Client: Which surface of the response regulator GacA, from Pseudomonadota, does this two-helix minibinder cover?

Target: MIKVLLVDDHEIVRSGVEALLNKAGDIQVVAVAKTGEESVEAVTELHPDVVVMDISMPGIGGVEACRRILQDNPDMKIIVLSVCNDGPIPLQLLKMGVLGFISKSSPVDEMVAAIRKIMAGQRYLCAEVANNLAFMKLPGNNSPFSKLSQRESEVVSLILQGKTIKEMSGMLTLSDKTINTYRYRLYDKLKVKNDVELTRLAIKFDYIDSASI

Starting binder: SQAARLAKLLRQFERELRRMQRELARLAREYGRESRIYRNAFIEYMLHRNIYEGVLEYYREVVRAMQ

Predicted complex (target, then binder):
């Protein structure tokens, strides 16, 4: 009997998912939590086999709840339910040690299959999440910076660090003329006219770490 | 009974889905179907409907097993 902690802040959704998981015969929902805080406490008290975590909860949220659970319980098996399968969150959670990702829009049979695979020592990523992660690791399709060559990206990085053309020339072992050629190319690709517009675009698309100077 | 419990849950879902459909119609009129507020509400509706359809099929299986 696989013991499941189900974490979701919507009472009727939680009740529906519980009914469908209990139908499987080898899965029992032993507790429910409606906040991330409750889920952390419930793991400590009940030691479930699997946590099924809704990522979109209010409060500390599902991402932080996963982090806290895994910090104290590195071997805890966590499956995330998500409606937002693009962006960086799935990769972040996988790096924390989350083992499964499924869409809340998926059939419940997929959730049962994911739980069983996780118990067998495997990971489970639904197709939507797996595809989004594969595209994120390729030069990005969602950022205007994805169109830049490697040299153009290097020049952008140095501009955003406040480097002069002379400094870039020394660091990249390129002439000033060659660096200006890359600057005009990247300006054209990004549809910007100067370093100020470049910096604003980089902030808009989170291309630079806000902690970097 | 299990059938009675599932039937009660289905009625709760049906009420919630009707409420969400009315809200979607309102948001479409006020903000348009392309708005972020409408699209977010539509995603929530589809999530509830997906779970509802699973519970409905389970209820039908339980009722068939009682015959």
């Amino acid at each position: 009997m696989i013991k499941v902690l189900l974490v979701d802040d919507h009472e009727i959704v939680r009740s529906g998912v519980e009914a469908l998981l209990n139908k499987a015969g080898d899965i029992q929902v032993v507790a429910v939590a409606k906040t991330g805080e409750e889920s952390v406490e419930a793991v400590t008290e009940l030691h479930p086999d699997v946590v099924v975590m809704d990522i979109s909860m209010p409060g500390i949220g599902g991402v932080e709840a996963c982090r806290r659970i895994l910090q104290d319980n590195p071997d805890m098996k966590i499956i995330v339910l998500s409606v937002c399968n693009d962006g960086p969150i799935p990769l972040q959670l996988l790096k924390m040690g989350v083992l499964g990702f499924i869409s809340k829009s998926s059939p419940v049979d997929e959730m049962v299959a994911a739980i069983r695979k996780i118990m067998a020592g495997q990971r489970y990523l639904c197709a939507e999440v797996a595809n989004n992660l594969a595209f994120m690791k390729l030069p990005g399709n969602n950022s205007p910076f994805s169109k830049l060559s490697q040299r153009e990206s290097e020049v952008v990085s140095l501009i955003l660090q406040g480097k002069t053309i002379k400094e870039m020339s020394g660091m990249l072992t390129l002439s000033d003329k060659t660096i200006n050629t890359y600057r005009y190319r990247l300006y054209d690709k990004l549809k910007v006219k100067n370093d100020v517009e470049l910096t604003r675009l980089a902030i808009k698309f989170d291309y630079i770490d806000s902690a970097s100077i | 009974s299990q059938a009675a419990r599932l039937a009660k849950l289905l009625r709760q879902f049906e009420r919630e889905l009707r409420r969400m459909q009315r809200e979607l119609a309102r948001l479409a009129r006020e903000y348009g179907r392309e708005s972020r507020i409408y699209r977010n509400a539509f995603i929530e509706y589809m999530l509830h409907r997906n779970i509802y359809e699973g519970v409905l099929e389970y209820y039908r299986e339980v009722v068939r097993a009682m015959q």

Consultant: It covers a largely nonpolar helix face, running from target Ile12 and Val13 past Gly16 and Leu20 to Lys23, plus neighboring loops bearing Val83 and Lys104 through Ser106. The structures and binding effects here are all computed, so take them as plausible estimates rather than measurements.

Client: What happens with binder Phe13 to Tyr and Leu47 to Asp?

Consultant: That mutant is predicted to diminish binding sharply. Originally, Phe13 in the binder's first helix rests on target Ile12 and Gly16, while Leu47 in the second lies against target Lys104. The mutant has no reliable pose, so its contacts cannot be read. Burying a hydroxyl or a charge could be costly.

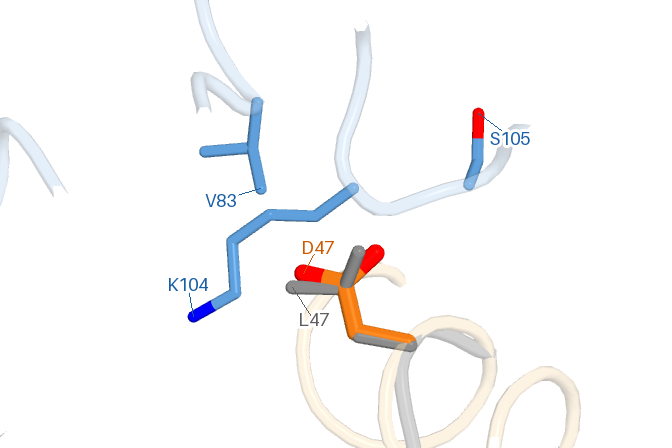
Leu47 to Asp, overlaid on the earlier pose near target Val83, Lys104 and Ser105, with the old side chain gray, the new one orange and target residues blue. Dashes in these pictures mark polar contacts in a single prediction; the text goes by what most predictions agree on, which may be fewer bonds.

Client: How about His48 to Tyr with Tyr58 to Phe?

Consultant: This pair is predicted to boost binding and becomes the running best. His48, in the second helix, touched target Val13; tyrosine reaches Ile12 as well, plausibly covering more nonpolar surface. Phe58, farther along that helix, stays against target Lys23, and binder Asn50 adds contact with target Pro107. Neither replacement can claim the credit alone.

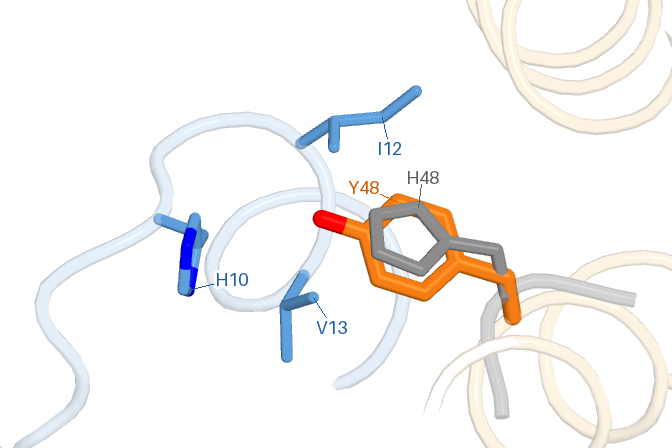
His48 to Tyr beside target His10, Ile12 and Val13.

Client: From there, Leu9 to Ile and Phe58 back to Tyr?

Consultant: They are predicted to diminish binding. Ile9, in the first helix, still meets target Ser15, and Tyr58 still meets target Lys23. Elsewhere, binder Glu44 loses its salt bridge to target Lys104, and binder Leu47 leaves target Val13. The replaced residues' own contacts don't explain the decline.

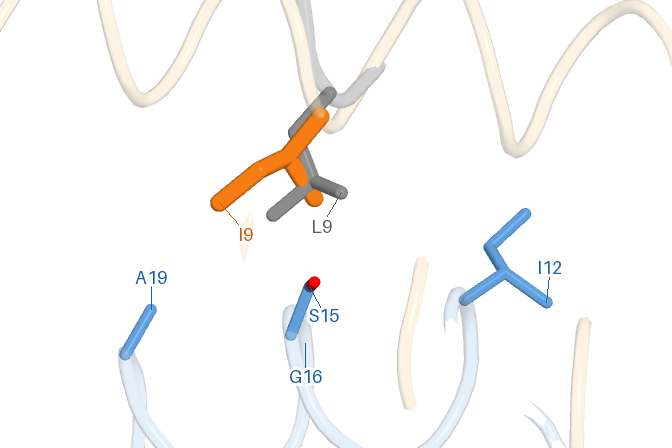
Leu9 to Ile near target Ile12, Ser15, Gly16 and Ala19.

Client: And Phe13 to His with Tyr48 to Phe?

Consultant: Expect this to diminish binding greatly. Both original rings lay against target Ile12, and now no trustworthy pose emerges. Histidine's polarity or the missing tyrosine hydroxyl could be responsible.

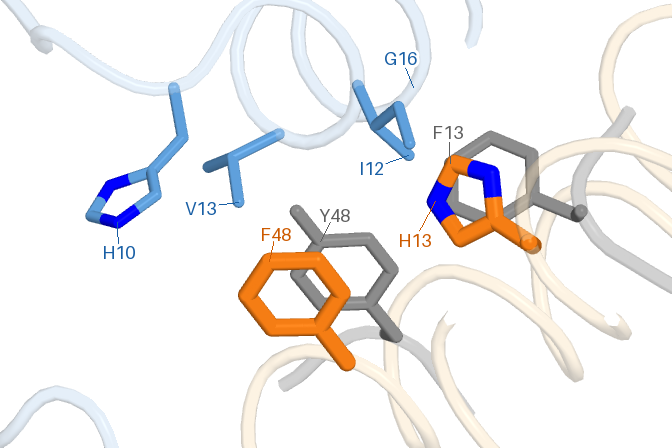
Tyr48 to Phe and Phe13 to His around target His10, Ile12, Val13 and Gly16.

Client: What do Ile51 to Val and Glu61 to Arg do?

Consultant: They are predicted to diminish binding steeply. Ile51, central in the second helix, touches target Val13, Gly16, Val17 and Val108; the shorter valine keeps only Gly16 and Val17. Near that helix's end, Glu61 formed a salt bridge with target Lys23, where arginine now puts like charges together. Looser packing and repulsion may both contribute.

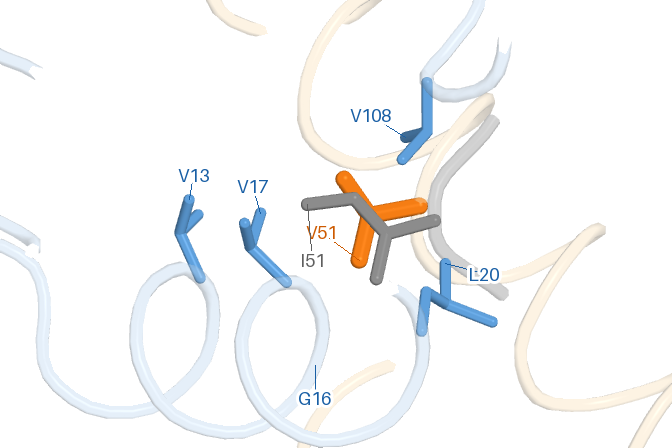
Ile51 to Val among target Val13, Gly16, Val17, Leu20 and Val108.

Client: What about Phe13 to Met with Leu47 to Ala?

Consultant: The prediction is that they diminish binding considerably. Met13 keeps target Ile12 but loses Gly16, and Ala47 keeps target Lys104 but loses Val13. Binder Glu16 gains a hydrogen bond to target His10, apparently too little to offset the thinner nonpolar packing.

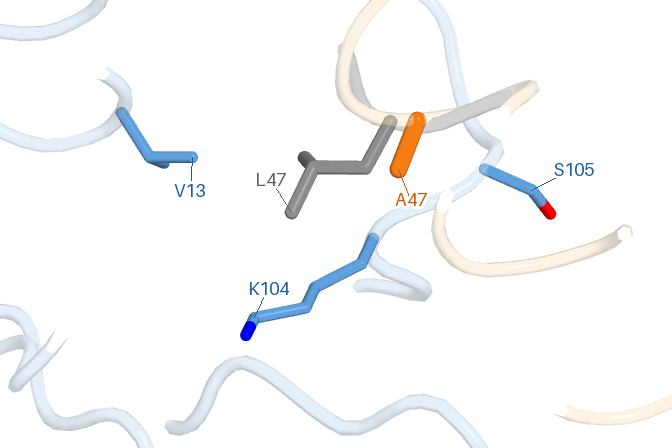
Leu47 to Ala near target Val13, Lys104 and Ser105.

Client: And Ile43 to Ala with Leu47 to Phe?

Consultant: Predicted to boost binding, this mutant becomes the running best, retaining Tyr48 and Phe58. Phe47 keeps leucine's contacts with target Val13 and Lys104 and also reaches Leu81, on a strand. One turn away, Ala43 stays on target Val83 but gives up Lys104. Binder Arg36 gains a salt bridge to target Asp86. The ring may fill the site better while alanine makes room, though their effects aren't separated.

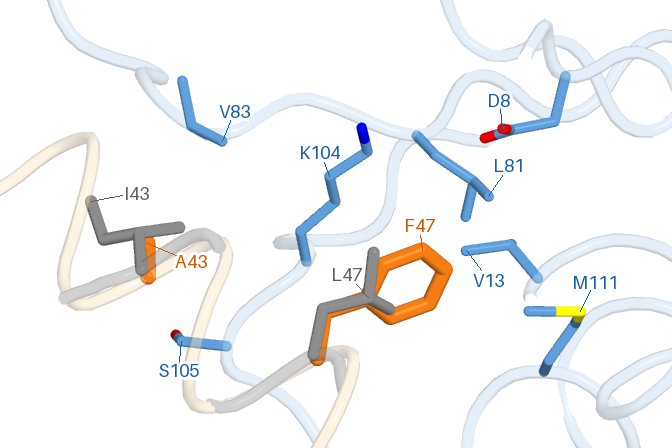
Leu47 to Phe and Ile43 to Ala, with target residues including Val13, Leu81, Val83 and Lys104.

Client: How do Phe47 to Met and Phe58 to Ala compare with that?

Consultant: They are predicted to diminish binding. Met47 holds target Val13 and Lys104 but misses Leu81. Ala58 still touches target Lys23, presumably covering less of its hydrocarbon stem than a ring does.

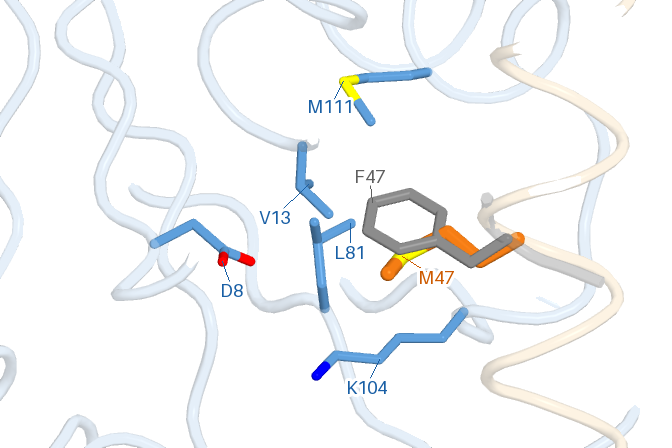
Phe47 to Met amid target Asp8, Val13, Leu81, Lys104 and Met111.

Client: What follows from Leu9 to Tyr and Tyr48 to Glu?

Consultant: Together they are predicted to diminish binding severely. Tyr9 keeps leucine's packing on target Ile12 and Ser15 and adds hydrogen bonds to the backbone of Ile12 and Gly16. However, Glu48 loses target Ile12 and sets a charge against nonpolar Val13, while binder Phe13 leaves target Gly16. The new bonds seemingly cannot repay those costs.

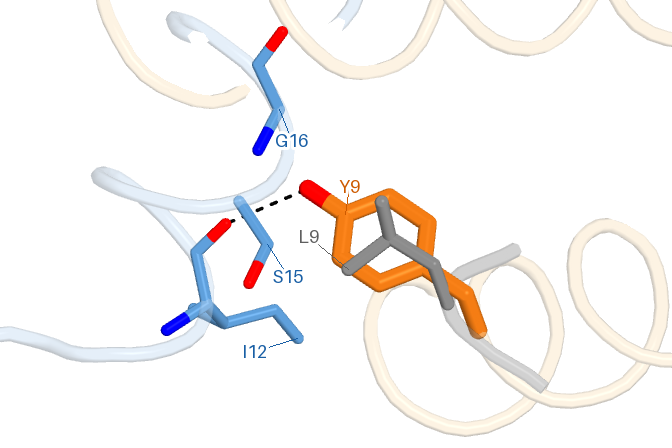
Leu9 to Tyr beside target Ile12, Ser15 and Gly16.

Client: And Phe13 to Leu with Phe47 to Tyr?

Consultant: This combination is predicted to diminish binding. Tyr47 preserves the contacts with target Val13, Leu81 and Lys104, whereas Leu13 keeps target Ile12 but loses Gly16. Glycine has no side chain, leaving a flat patch that a ring may cover better.

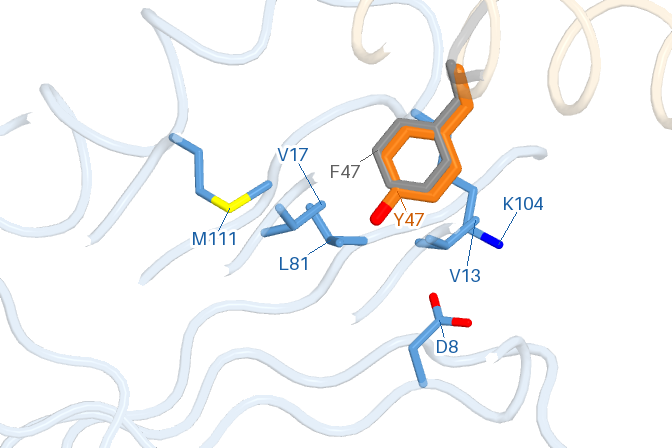
Phe47 to Tyr, with target residues including Val13, Leu81 and Lys104.

Client: Suppose Phe47 to Tyr comes with Asn50 to Ser?

Consultant: Predicted binding is about unchanged, so the running best stands. Tyr47 keeps target Val13 and Lys104, though here it misses Leu81. In the second helix, Asn50 hydrogen-bonded to the backbone of target Ser106 and touched Pro107; serine instead touches Val108 and bonds to its backbone. Tyr47 thus looks tolerable, which points toward Leu13 as the previous mutant's problem.

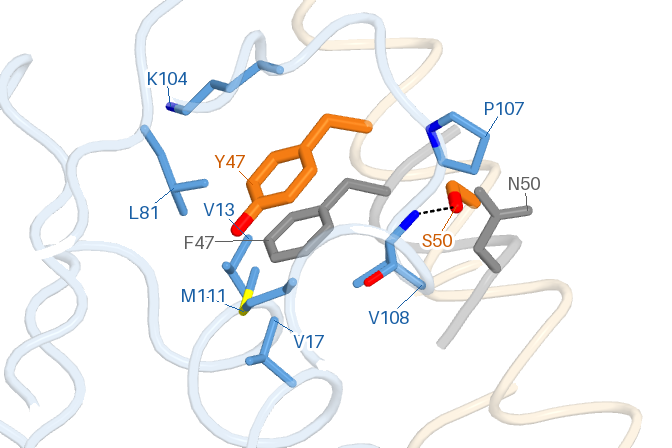
Phe47 to Tyr and Asn50 to Ser, with target residues including Val13, Lys104, Pro107 and Val108.

Client: What about Gly54 to Tyr and Phe58 to Lys?

Consultant: These are expected to diminish binding heavily. Gly54, in the second helix, only grazed target Leu20. Tyrosine packs against Leu20 and Lys23, but binder Val55 loses Leu20 and binder Asn50 loses its backbone bond, suggesting that the bulk displaces the helix. Lys58 has no stable contact, perhaps repelled by target Lys23.

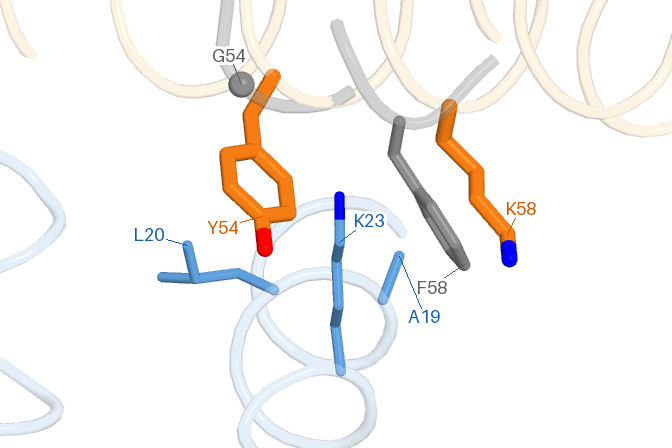
Gly54 to Tyr and Phe58 to Lys near target Ala19, Leu20 and Lys23.

Client: And Leu6 to Ile with Tyr48 to Leu?

Consultant: The pair is predicted to diminish binding substantially. Leu6, early in the first helix, merely brushed target Ala19, and isoleucine makes no lasting contact. Leu48 still meets target Ile12 and Val13, but binder Leu9 and Gln12 lose target Ile12, and binder Arg36 loses its salt bridge. Leucine may support the surrounding fit less well than tyrosine, although Ile6 could share the blame.

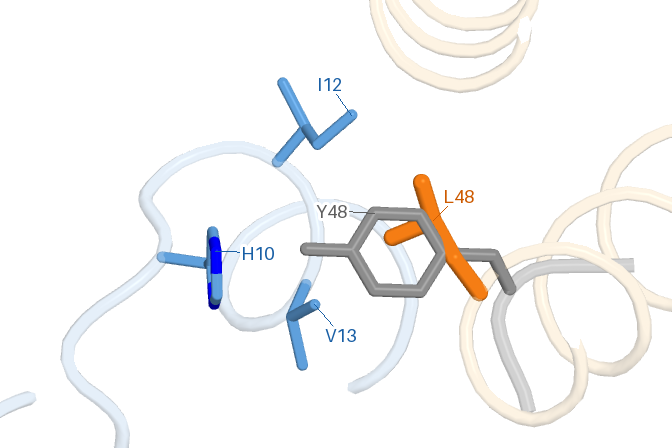
Tyr48 to Leu beside target His10, Ile12 and Val13.

Client: How does Asn50 to Ser fare with Phe58 to His?

Consultant: It should leave predicted binding essentially level, and neither replacement is carried forward. Ser50 again trades target Ser106 and Pro107 for Val108, keeping a backbone hydrogen bond. His58 lies against target Lys23 as phenylalanine did, so another flat ring seems acceptable.

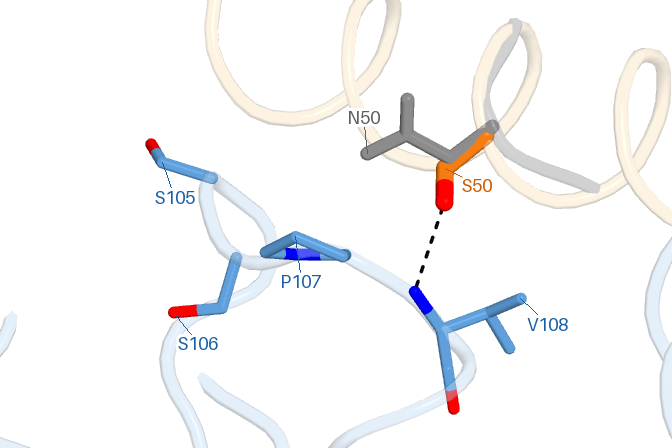
Asn50 to Ser along target Ser105, Ser106, Pro107 and Val108.

Client: What of Glu44 to Pro and Phe58 to Glu?

Consultant: The computed effect is to diminish binding. Glu58 keeps contact with target Lys23 and adds a salt bridge. Pro44, however, touches target Val83 and forfeits glutamate's packing and salt bridge with Lys104. Proline also lacks a backbone amide hydrogen and may distort the second helix.

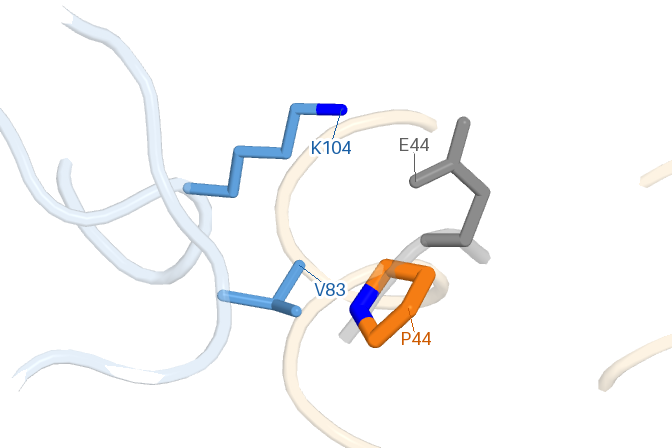
Glu44 to Pro near target Val83 and Lys104.

Client: And Glu16 to Arg with Glu44 to Lys?

Consultant: Reversing those charges is predicted to diminish binding. Arg16, in the first helix, touches target Ile12 just as glutamate did. Lys44 abandons target Lys104 and only skims His10 and Val83. Both mutants that remove this salt bridge by replacing Glu44 decline, suggesting it is useful.

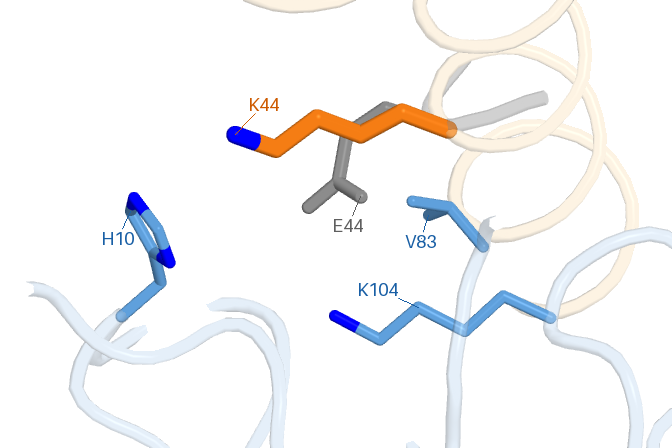
Glu44 to Lys near target His10, Val83 and Lys104.

Client: What happens with Leu9 to Ala and Phe13 to His?

Consultant: They are predicted to diminish binding drastically. Ala9 loses target Ile12 and Ser15, while His13 keeps target Ile12 but loses Gly16. Binder Tyr48 gains a hydrogen bond to target His10, yet the first helix probably has too little nonpolar contact left.

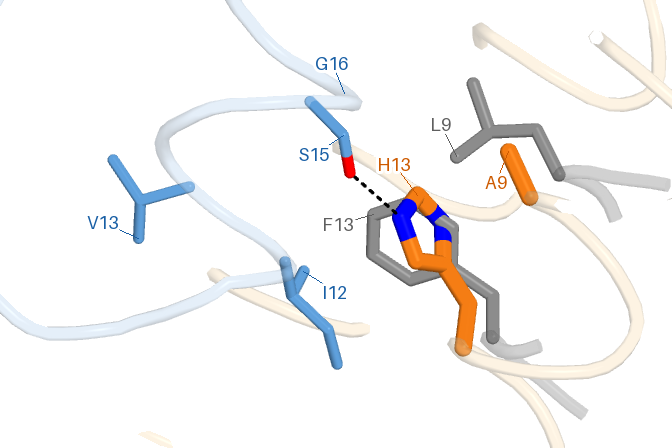
Phe13 to His and Leu9 to Ala beside target Ile12, Val13, Ser15 and Gly16.

Client: And Phe13 to Val with Gly54 to Leu?

Consultant: This mutant is expected to diminish binding by a wide margin. Val13 of the binder retains target Ile12 but not Gly16. Leu54 reaches target Leu20 and Val108, but binder Ile51 loses target Val17, binder Val55 loses target Leu20, and binder Asn50 loses its backbone bond. As with tyrosine, bulk at 54 appears to unseat its neighbors.

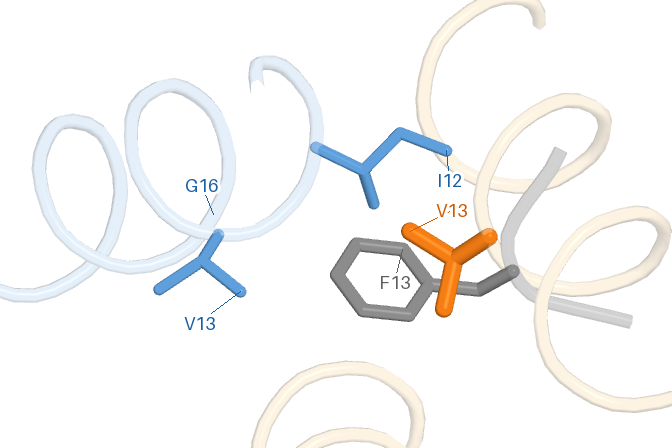
Phe13 to Val near target Ile12, Val13 and Gly16.

Client: Which design comes out best overall?

Consultant: The one combining Ile43 to Ala, Leu47 to Phe, His48 to Tyr and Tyr58 to Phe. It is predicted to bind far better than the start, with a confidently modelled interface.

Final binder: SQAARLAKLLRQFERELRRMQRELARLAREYGRESRIYRNAFAEYMFYRNIYEGVLEFYREVVRAMQ

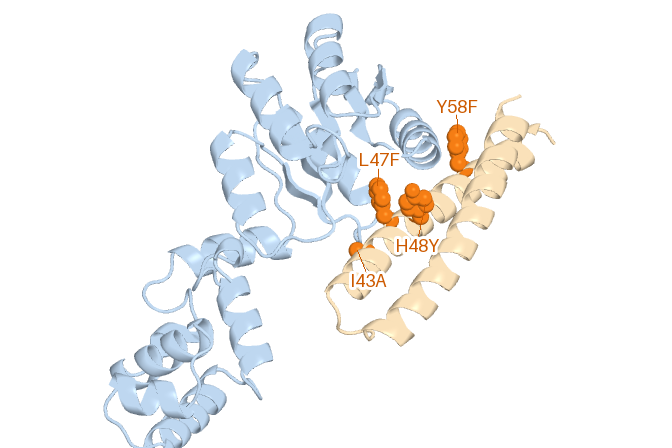
The whole final complex, with the target pale blue, the binder pale orange and side chains that differ from the start as orange spheres.

Client: So what does this target want from a binder?

Consultant: The predictions favor a nonpolar core with rings at binder positions 13, 47 and 48, though paired replacements leave individual contributions uncertain. Phe13 covers target Ile12 and Gly16, and every mutant replacing it does worse. Phe47 reaches target Val13, Leu81 and Lys104, with tyrosine apparently tolerated and a small Ala43 alongside. Tyr48 spans target Ile12 and Val13. Binder Leu9, Ile51 and Val55 complete the packing along the target helix.

Around that core, they favor asparagine or serine at binder position 50 to hydrogen-bond with the target's loop backbone, phenylalanine or histidine at 58 against target Lys23, and glutamates at 44 and 61 facing target Lys104 and Lys23. They argue against shrinking or charging the core side chains, adding bulk at binder Gly54, putting proline at 44, and placing positive charges opposite those target lysines.